Mutating a minibinder against a bacterial nucleotidyltransferase domain

The target, a bacterial nucleotidyltransferase domain-containing protein: MPPMPKLPSVFVIRSSGSCRATYLNRKLAVEQLRLLAGRLVEQDPRVLEVRLFGSLARMEAVPGSDADILIVLSEHSTPRWFDRIPEFAAAFHDTDMPVEVFPYTRDELRRLETGGSGLARASRAGLILASRV

The starting 67-residue minibinder: RSLEDFGLTNESVIELLKKVGLDDVLEDGVSFEIDYISPDKKYFNKIIVLYRDNEFQLVEGEKIPLN

This is the structural model for those sequences.
Amino acid sequence: MPPMPKLPSVFVIRSSGSCRATYLNRKLAVEQLRLLAGRLVEQDPRVLEVRLFGSLARMEAVPGSDADILIVLSEHSTPRWFDRIPEFAAAFHDTDMPVEVFPYTRDELRRLETGGSGLARASRAGLILASRV
Amino acid sequence: RSLEDFGLTNESVIELLKKVGLDDVLEDGVSFEIDYISPDKKYFNKIIVLYRDNEFQLVEGEKIPLN
Repeated sequence: MPPMPKLPSVFVIRSSGSCRATYLNRKLAVEQLRLLAGRLVEQDPRVLEVRLFGSLARMEAVPGSDADILIVLSEHSTPRWFDRIPEFAAAFHDTDMPVEVFPYTRDELRRLETGGSGLARASRAGLILASRV
Repeated sequence: RSLEDFGLTNESVIELLKKVGLDDVLEDGVSFEIDYISPDKKYFNKIIVLYRDNEFQLVEGEKIPLN
């Protein structure tokens, strides 16, 4: 894949005198995340689905919010989900929207659902950014 | 906490946004961080506000005393 063009900032910052205001363009953030998630699905056959959840998915994000990203994998050789984070966070480096990735295998996600995890519940209410099927 | 704790009204928040030229993105559900010097010049205020139903609500706020 050719390198992507640099993505515009999702933040608008304006100052006058001693006053400064910051606006998070939520729509642009979701658009950029959707683009990058699609690229990840294209490039990594293990990625089955990428889902946005949390405050940005609910249109409640504020300046300073992170985007919460569930990445559903068919499998992964690294046993603990959080040890996979650097690998999958790299897919989102082209946006300046801060992200928090949760790279779980499908089997791990099923176990979280059975255990009543808040993550599993919150992610089901989220937005699908990209899927293989 | 509320806008009143910062001496703000809906109108004064709009005036801060107009001052910096950011009132043109104002629409239902938009949030802003606004950093400004209090009118009495005793505090540096850092607030996050949500615009909904034609009103601003304070989400977070901090007053930092000026020396």

The site centers on a stretch of the target from Val12 to Lys27, which runs through two strands into a helix, plus a neighboring patch from Arg58 to Pro63. The binder lays its first strand alongside the target's, with its Glu33 and Asp35 making backbone hydrogen bonds to target Thr22 and Arg20. Its helix covers target Arg14 to Cys19, and its Leu22, Val25, Val30 and Phe32 gather around target Tyr23.

All structures and binding effects here come from computation, not laboratory measurement. Each round mutates the template, meaning the best design so far. Mutations always refer to the binder.

Round 1 is G29A/D35E. With these in place, the binder is predicted to bind about as well as before. Ala29 keeps the backbone hydrogen bond to target Arg26. Glu35 keeps the strand pairing with target Arg20, and its longer side chain now packs against that arginine and forms a salt bridge. The pair brings no net gain despite this, so the starting design stays the template.

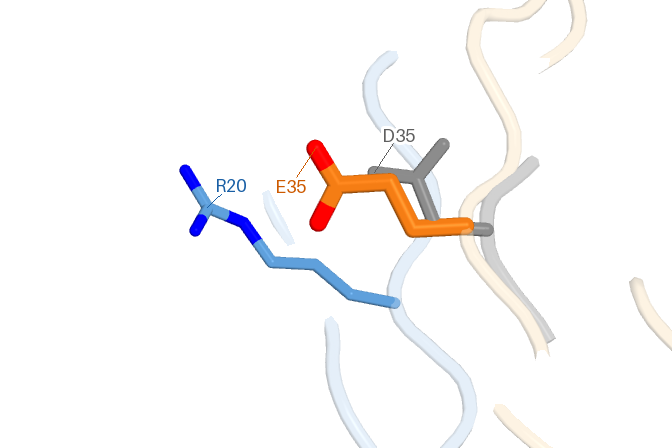
D35E beside target Arg20, with the old side chain in gray, the new one in orange and target residues in blue. These views use one predicted model apiece and draw its polar contacts as dashes; the discussion ignores those that don't recur across predictions.

Round 2 is S31Q. Judged against the template, its modelled hold is looser. Ser31 hydrogen-bonds to target Arg26 and touches Val62, whereas glutamine keeps only the Val62 contact. Binder Glu33 and Ile48 also lose their packing on target Pro63 and Val62, which suggests the longer side chain fits poorly beside this loop.

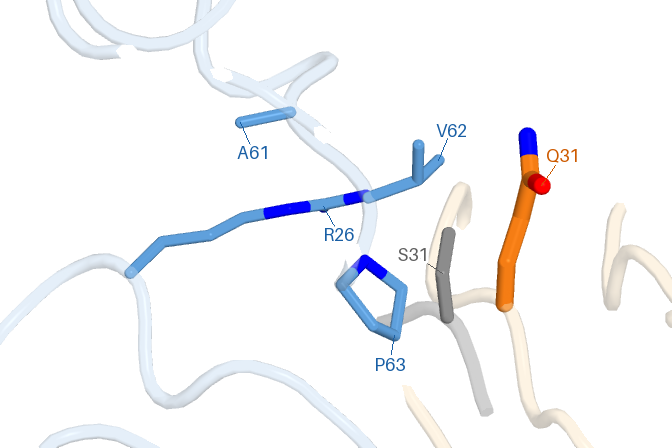
S31Q with target Arg26, Ala61, Val62 and Pro63.

Round 3 tries E33N, and the predicted verdict is an impaired binder. Asparagine preserves both the backbone bond to target Thr22 and the packing on Pro63, so the contacts don't explain the drop. Losing a negative charge near an arginine-rich site is one possibility.

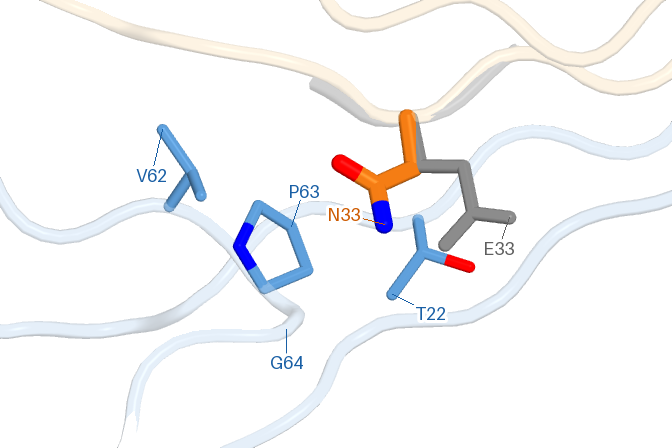
E33N with target Thr22, Val62, Pro63 and Gly64.

For round 4, L17F, the computed call is greatly weakened binding. Leu17, in the binder's helix, only grazes target Ala21, and phenylalanine makes no lasting target contact. Elsewhere, binder Lys19 loses its backbone bond to target Ser16, Val20 shifts from target Cys19 toward Ser16, and Val25 leaves target Tyr23. I infer that Leu17 supports the binder's own fold and that the ring disturbs it.

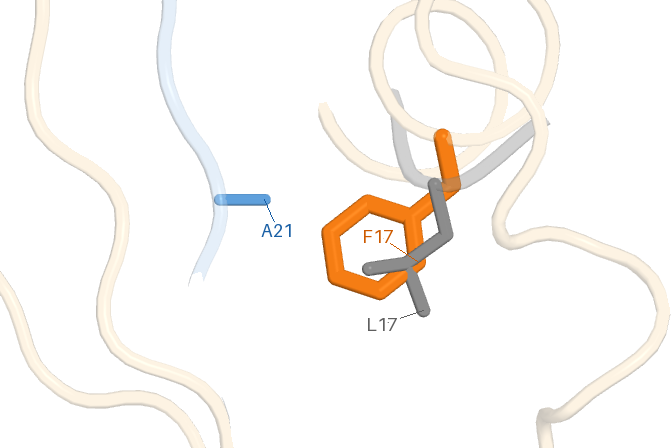
L17F near target Ala21.

With V20E/R52L in round 5, the binder is expected to bind worse. Val20 packs against target Arg14, Ser15 and Cys19. Glu20 sits against Ser16 and Cys19 instead, with a backbone bond to Ser16, and the binder adopts a different pose. Position 52 has no persistent target contact as either residue. A charge may be unwelcome where valine packed, but either mutation could be responsible.

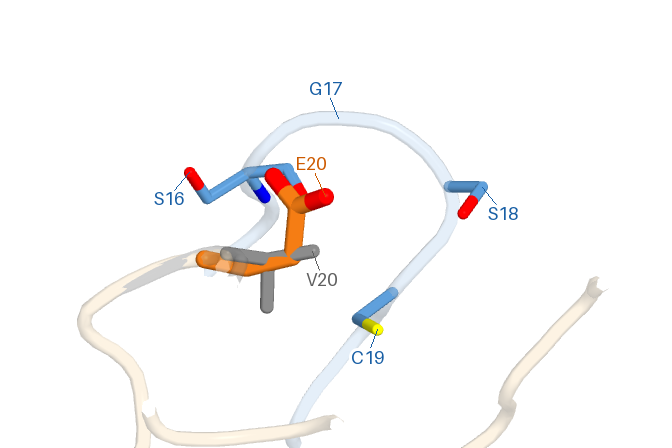
V20E with target Ser16 through Cys19, the old binder overlaid on the new pose.

Round 6 is V20W/S31V, whose predicted grip is looser than the template's. Trp20 spreads over target Arg14 to Ser16 and Cys19 to Ala21, adding a backbone bond to Arg14. Val31 trades the hydrogen bond to target Arg26 for backbone pairing with Leu24, and binder Asp28 gains a salt bridge to target Lys27. However, binder Leu16 lets go of target Cys19, and Lys19 lets go of target Ser16. The new contacts evidently don't compensate, though the two mutations can't be separated.

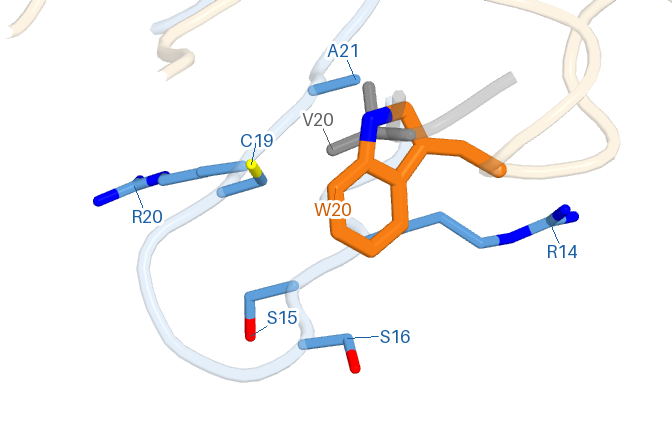
V20W with target Arg14, Ser15, Ser16, Cys19, Arg20 and Ala21.

Round 7, L17R, comes out as a severely impaired binder in the model. Arginine loses the faint touch on target Ala21, which is too small a change to explain the result. As with phenylalanine, the likely problem lies inside the binder, here from putting a charge where leucine probably packs.

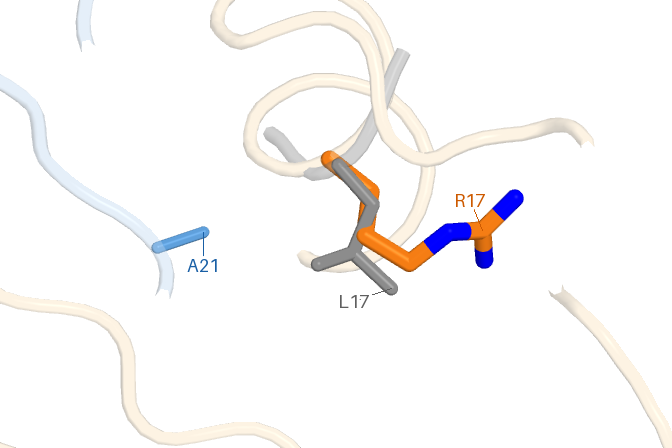
L17R near target Ala21.

Round 8 is E33H, and predicted binding is weakened relative to the template. Histidine retains the contacts with target Thr22 and Pro63, while binder Lys19 slips off target Ser16. Like asparagine, it keeps the backbone pairing and still falls short, pointing to something in the glutamate side chain.

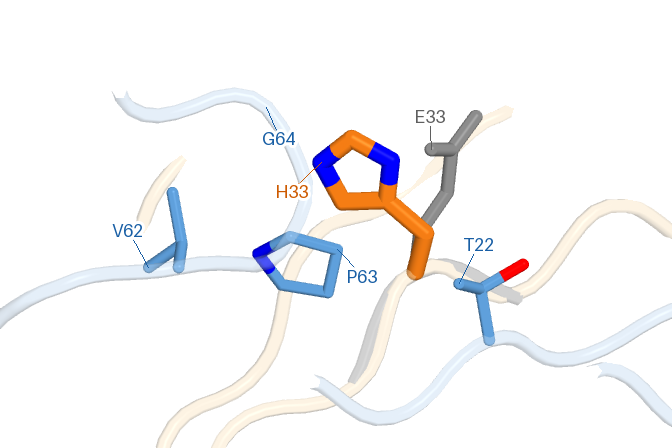
E33H with target Thr22, Val62, Pro63 and Gly64.

With V20A in round 9, the binder is predicted to bind about the same. Alanine only brushes the surface that valine packed against, and binder Lys19 loses its contacts with target Ser16. Valine's packing therefore seems dispensable when the replacement is small and nonpolar. The template stays unchanged.

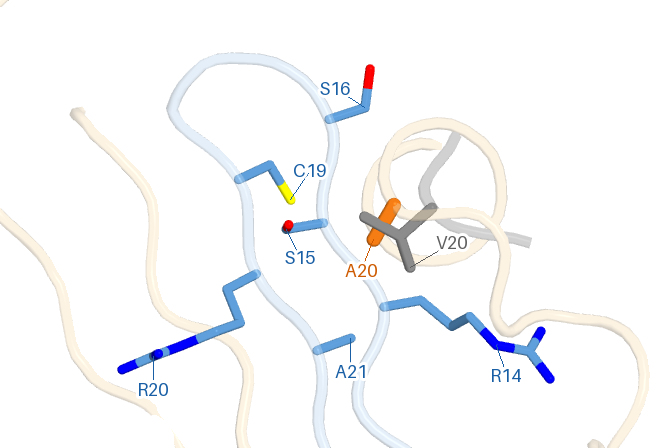
V20A with target Arg14, Ser15, Ser16, Cys19, Arg20 and Ala21.

Round 10 is L17E/G29P. Its computed hold is far looser, and no reliable bound arrangement emerges. Glutamate puts a charge at the already sensitive position 17. Proline removes the backbone NH and restricts the chain where Gly29 bonds to target Arg26. Either could do damage, and the earlier Leu17 results mean proline need not be the cause.

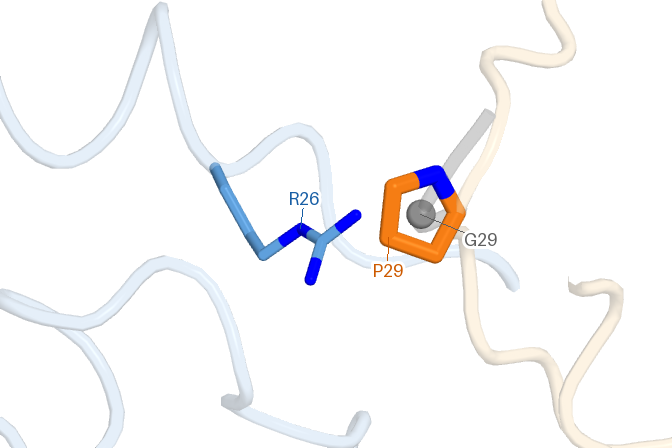
G29P near target Arg26.

For L22I/E33D in round 11, the modelled verdict is a poorer binder. Leu22 reaches target Val12, Arg14, Ala21, Thr22 and Tyr23, but isoleucine, branching closer to the backbone, keeps only Arg14 and Tyr23. Asp33 retains the charge and the pairing with target Thr22 but no longer reaches Pro63. Binder Ser31 and Ile48 also lose target Val62. Both mutations shed packing, so neither can be singled out.

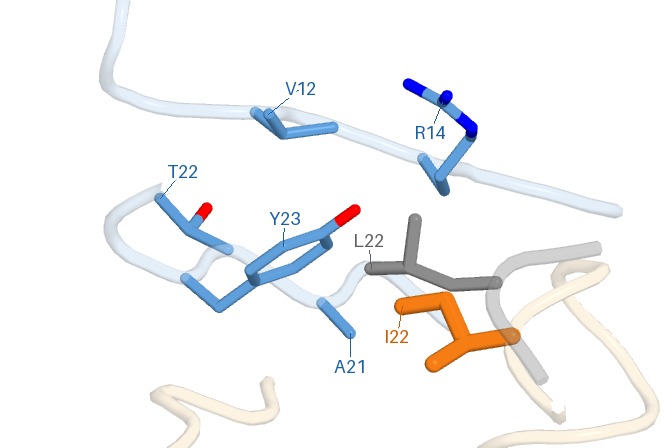
L22I with target Val12, Arg14, Ala21, Thr22 and Tyr23.

Round 12 is V20Q, and the prediction calls it weakened. Glutamine leaves target Arg14 and Ser15 to lie against Ser16 and Cys19, much as glutamate did. Binder Lys19 loses target Ser16, but that also happened with alanine at no apparent cost. A better explanation is that this spot dislikes a longer, polar side chain.

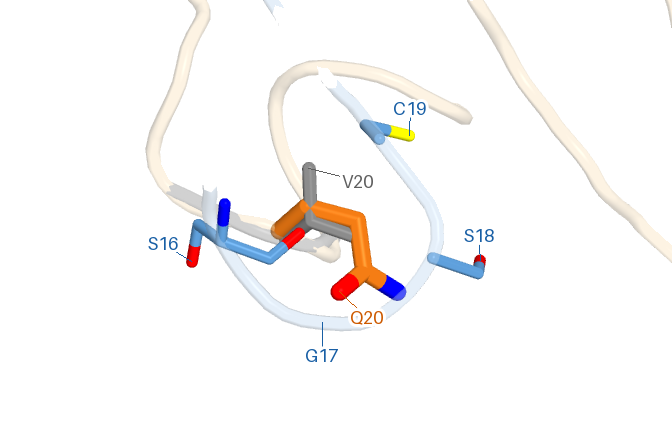
V20Q with target Ser16 through Cys19, the old binder overlaid on the new pose.

With K19E/D35E in round 13, the binder is expected to do about as well as the template. Glu19 keeps the backbone bond to target Ser16 but gives up lysine's packing on Ser16 and Cys19. Glu35 pairs with and leans on target Arg20, this time without a salt bridge, and binder Tyr36 loses target Cys19. Both positions appear fairly tolerant, and neither mutation is kept.

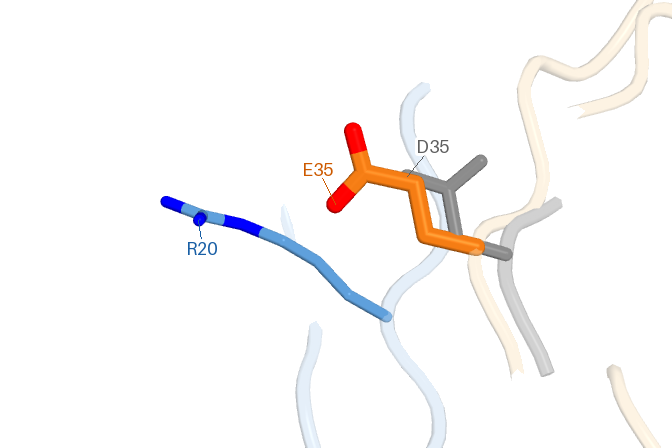
D35E beside target Arg20.

Round 14 is Y36F, with a predicted hold neither firmer nor looser. Tyrosine packs against target Cys19, while phenylalanine just skims Ser18 and Cys19. The hydroxyl seems to contribute little, and the template keeps Tyr36.

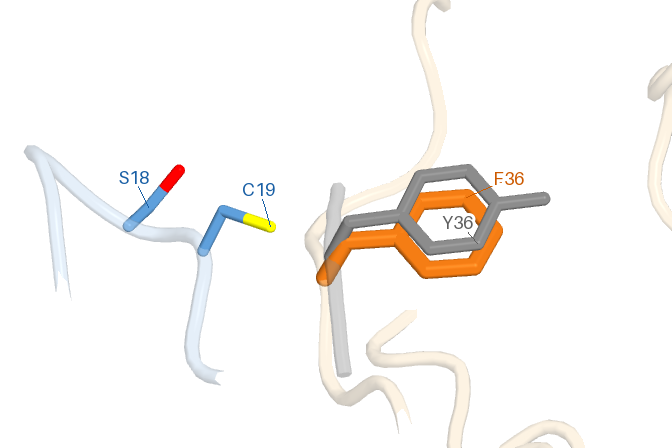
Y36F with target Ser18 and Cys19.

Round 15, I34W, gives a badly impaired binder by the model's verdict, with no dependable docking. Ile34 lies between the strand-pairing residues 33 and 35 and only lightly contacts target Cys19, Arg20 and Ala21. A bulky indole there plausibly crowds the binder's core or pries the paired strands apart.

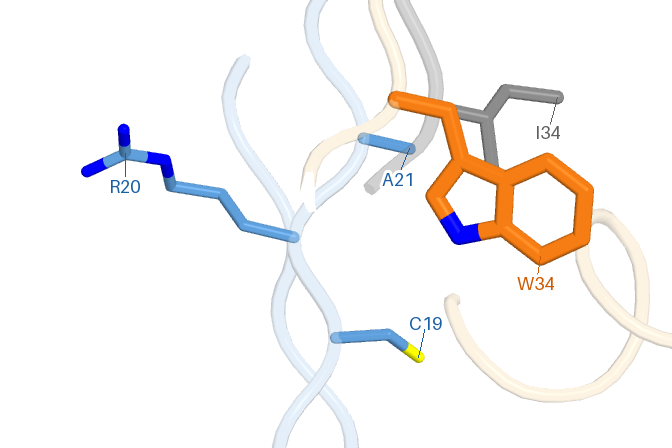
I34W with target Cys19, Arg20 and Ala21.

Round 16 is F44R, and computed binding is improved. Neither side chain at this position, on the binder's second strand, holds a contact with the target, so the effect looks indirect. Binder Ser31 gains backbone pairing with target Leu24, while Glu27 hydrogen-bonds to target Asn25 and Val30 packs against it. Binder Leu16, Lys19 and Ser31 lose packing on target Cys19, Ser16 and Val62, respectively. The longer strand pairing may help, though the contacts don't show how arginine brings it about. F44R joins the template.

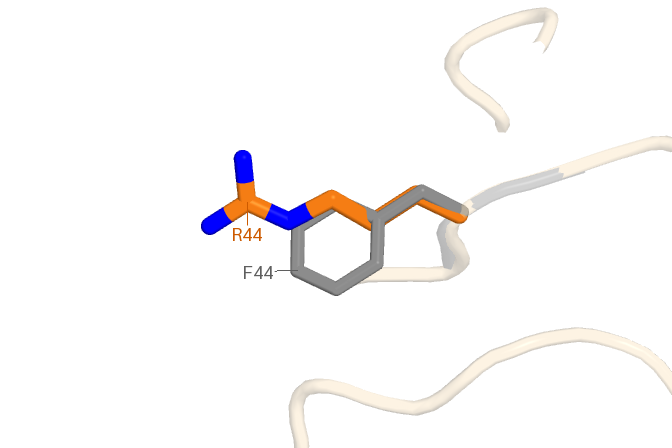
F44R, with the old binder overlaid on the new pose and no target residue close enough to draw.

With D28E/V30D added in round 17, the binder is predicted to bind better than the F44R template. Asp28 had no stable target contact, whereas Glu28 makes a backbone bond to target Arg26 and packs on Met59. Val30 packed on target Tyr23 and Asn25. Asp30 still lies against Tyr23, now hydrogen-bonds to it, and forms a salt bridge with Arg26.

Nearby, binder Glu27 swaps target Asn25 for a salt bridge with target Lys27, and Ser31 bonds to the backbone of target Ala61 and regains Val62. A like-charge approach between binder Arg52 and target Arg26 disappears. Acidic side chains plausibly suit this basic patch, but the credit belongs to the pair, and both are carried forward.

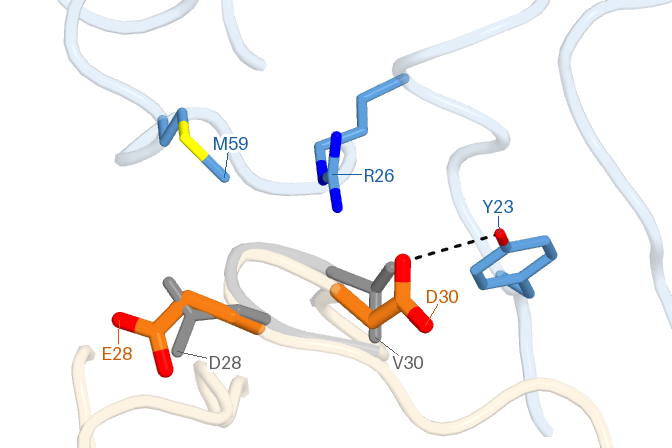
V30D and D28E with target Tyr23, Arg26 and Met59, the old binder overlaid on the new pose.

Round 18 is S2T. Against the updated template, its modelled hold is essentially unchanged. Neither residue engages the target from this N-terminal loop, so a conservative swap has little to act on. Ser2 stays.

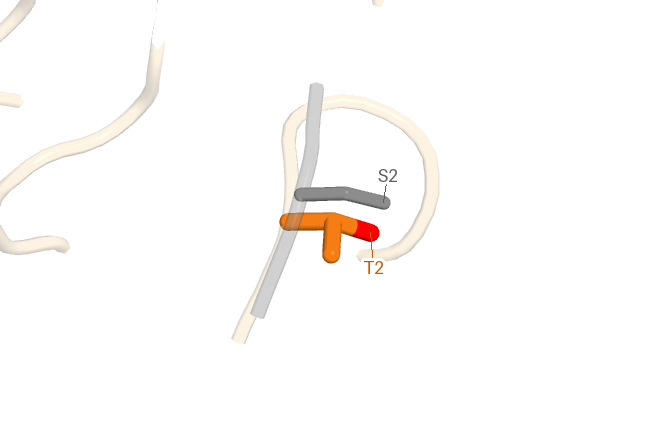
S2T, with no target residue close enough to draw.

Round 19 is L16M/I34L, and the predicted verdict is a heavily impaired binder. Met16 packs on target Cys19 and Leu34 on target Ala21, where the originals made only glancing contact. Yet binder Lys19 loses target Cys19, Leu22 loses target Tyr23, and Glu27 loses its salt bridge to target Lys27. Reshaping these hydrophobic residues may shift the binder's helix against its strand. That would fit the I34W result, but L16M could also contribute.

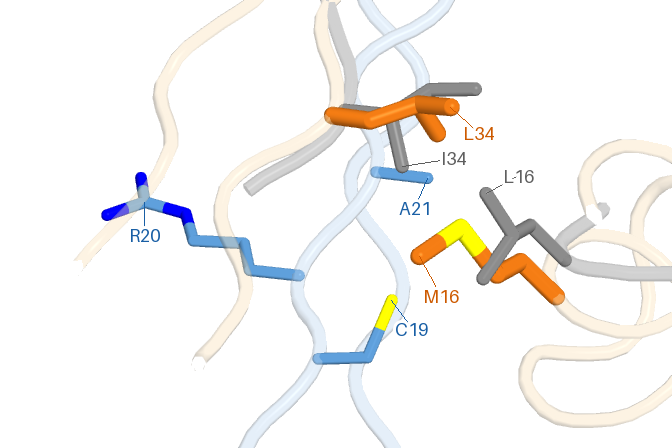
I34L and L16M with target Cys19, Arg20 and Ala21.

The best design overall is the round 17 template, D28E/V30D/F44R. It is predicted to bind far better than the starting design, with a confidently modelled interface.

Its sequence: RSLEDFGLTNESVIELLKKVGLDDVLEEGDSFEIDYISPDKKYRNKIIVLYRDNEFQLVEGEKIPLN

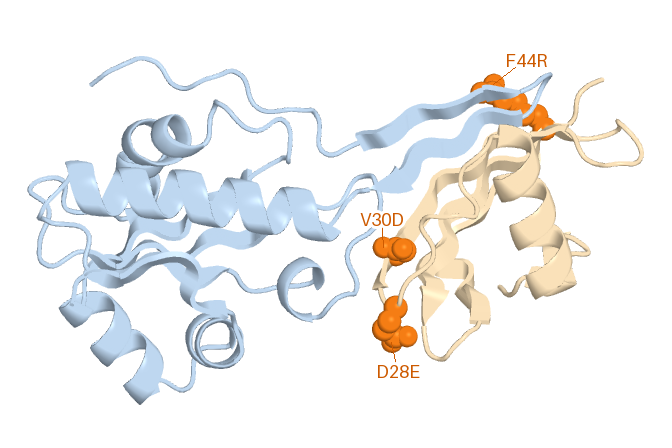
The final complex, with the target in pale blue, the binder in pale orange and side chains that differ from the start as orange spheres.

So what does this target want? The predictions favor a binder strand whose positions 31, 33 and 35 pair through the backbone with target Leu24, Thr22 and Arg20. They favor a small polar serine at 31 and glutamate at 33, while 35 appears to accept either acid. They also favor an acidic stretch of Glu27, Glu28 and Asp30 facing target Arg26 and Lys27, with Asp30 bonding to Tyr23 as well. Binder Arg52 adds a salt bridge to target Glu60, and Arg44 is preferred to phenylalanine despite making no direct contact.

For packing, the favored design places Leu22 and Phe32 on target Tyr23, Ile48 and Val59 on target Val62, and a small nonpolar residue at 20 near target Arg14 and Cys19. The predictions argue against long polar side chains at 20 and 31, and most strongly against replacing Leu17 or Ile34. Those two hardly touch the target, but every variant that changes either is predicted to bind far worse, probably because they hold the binding surface in shape.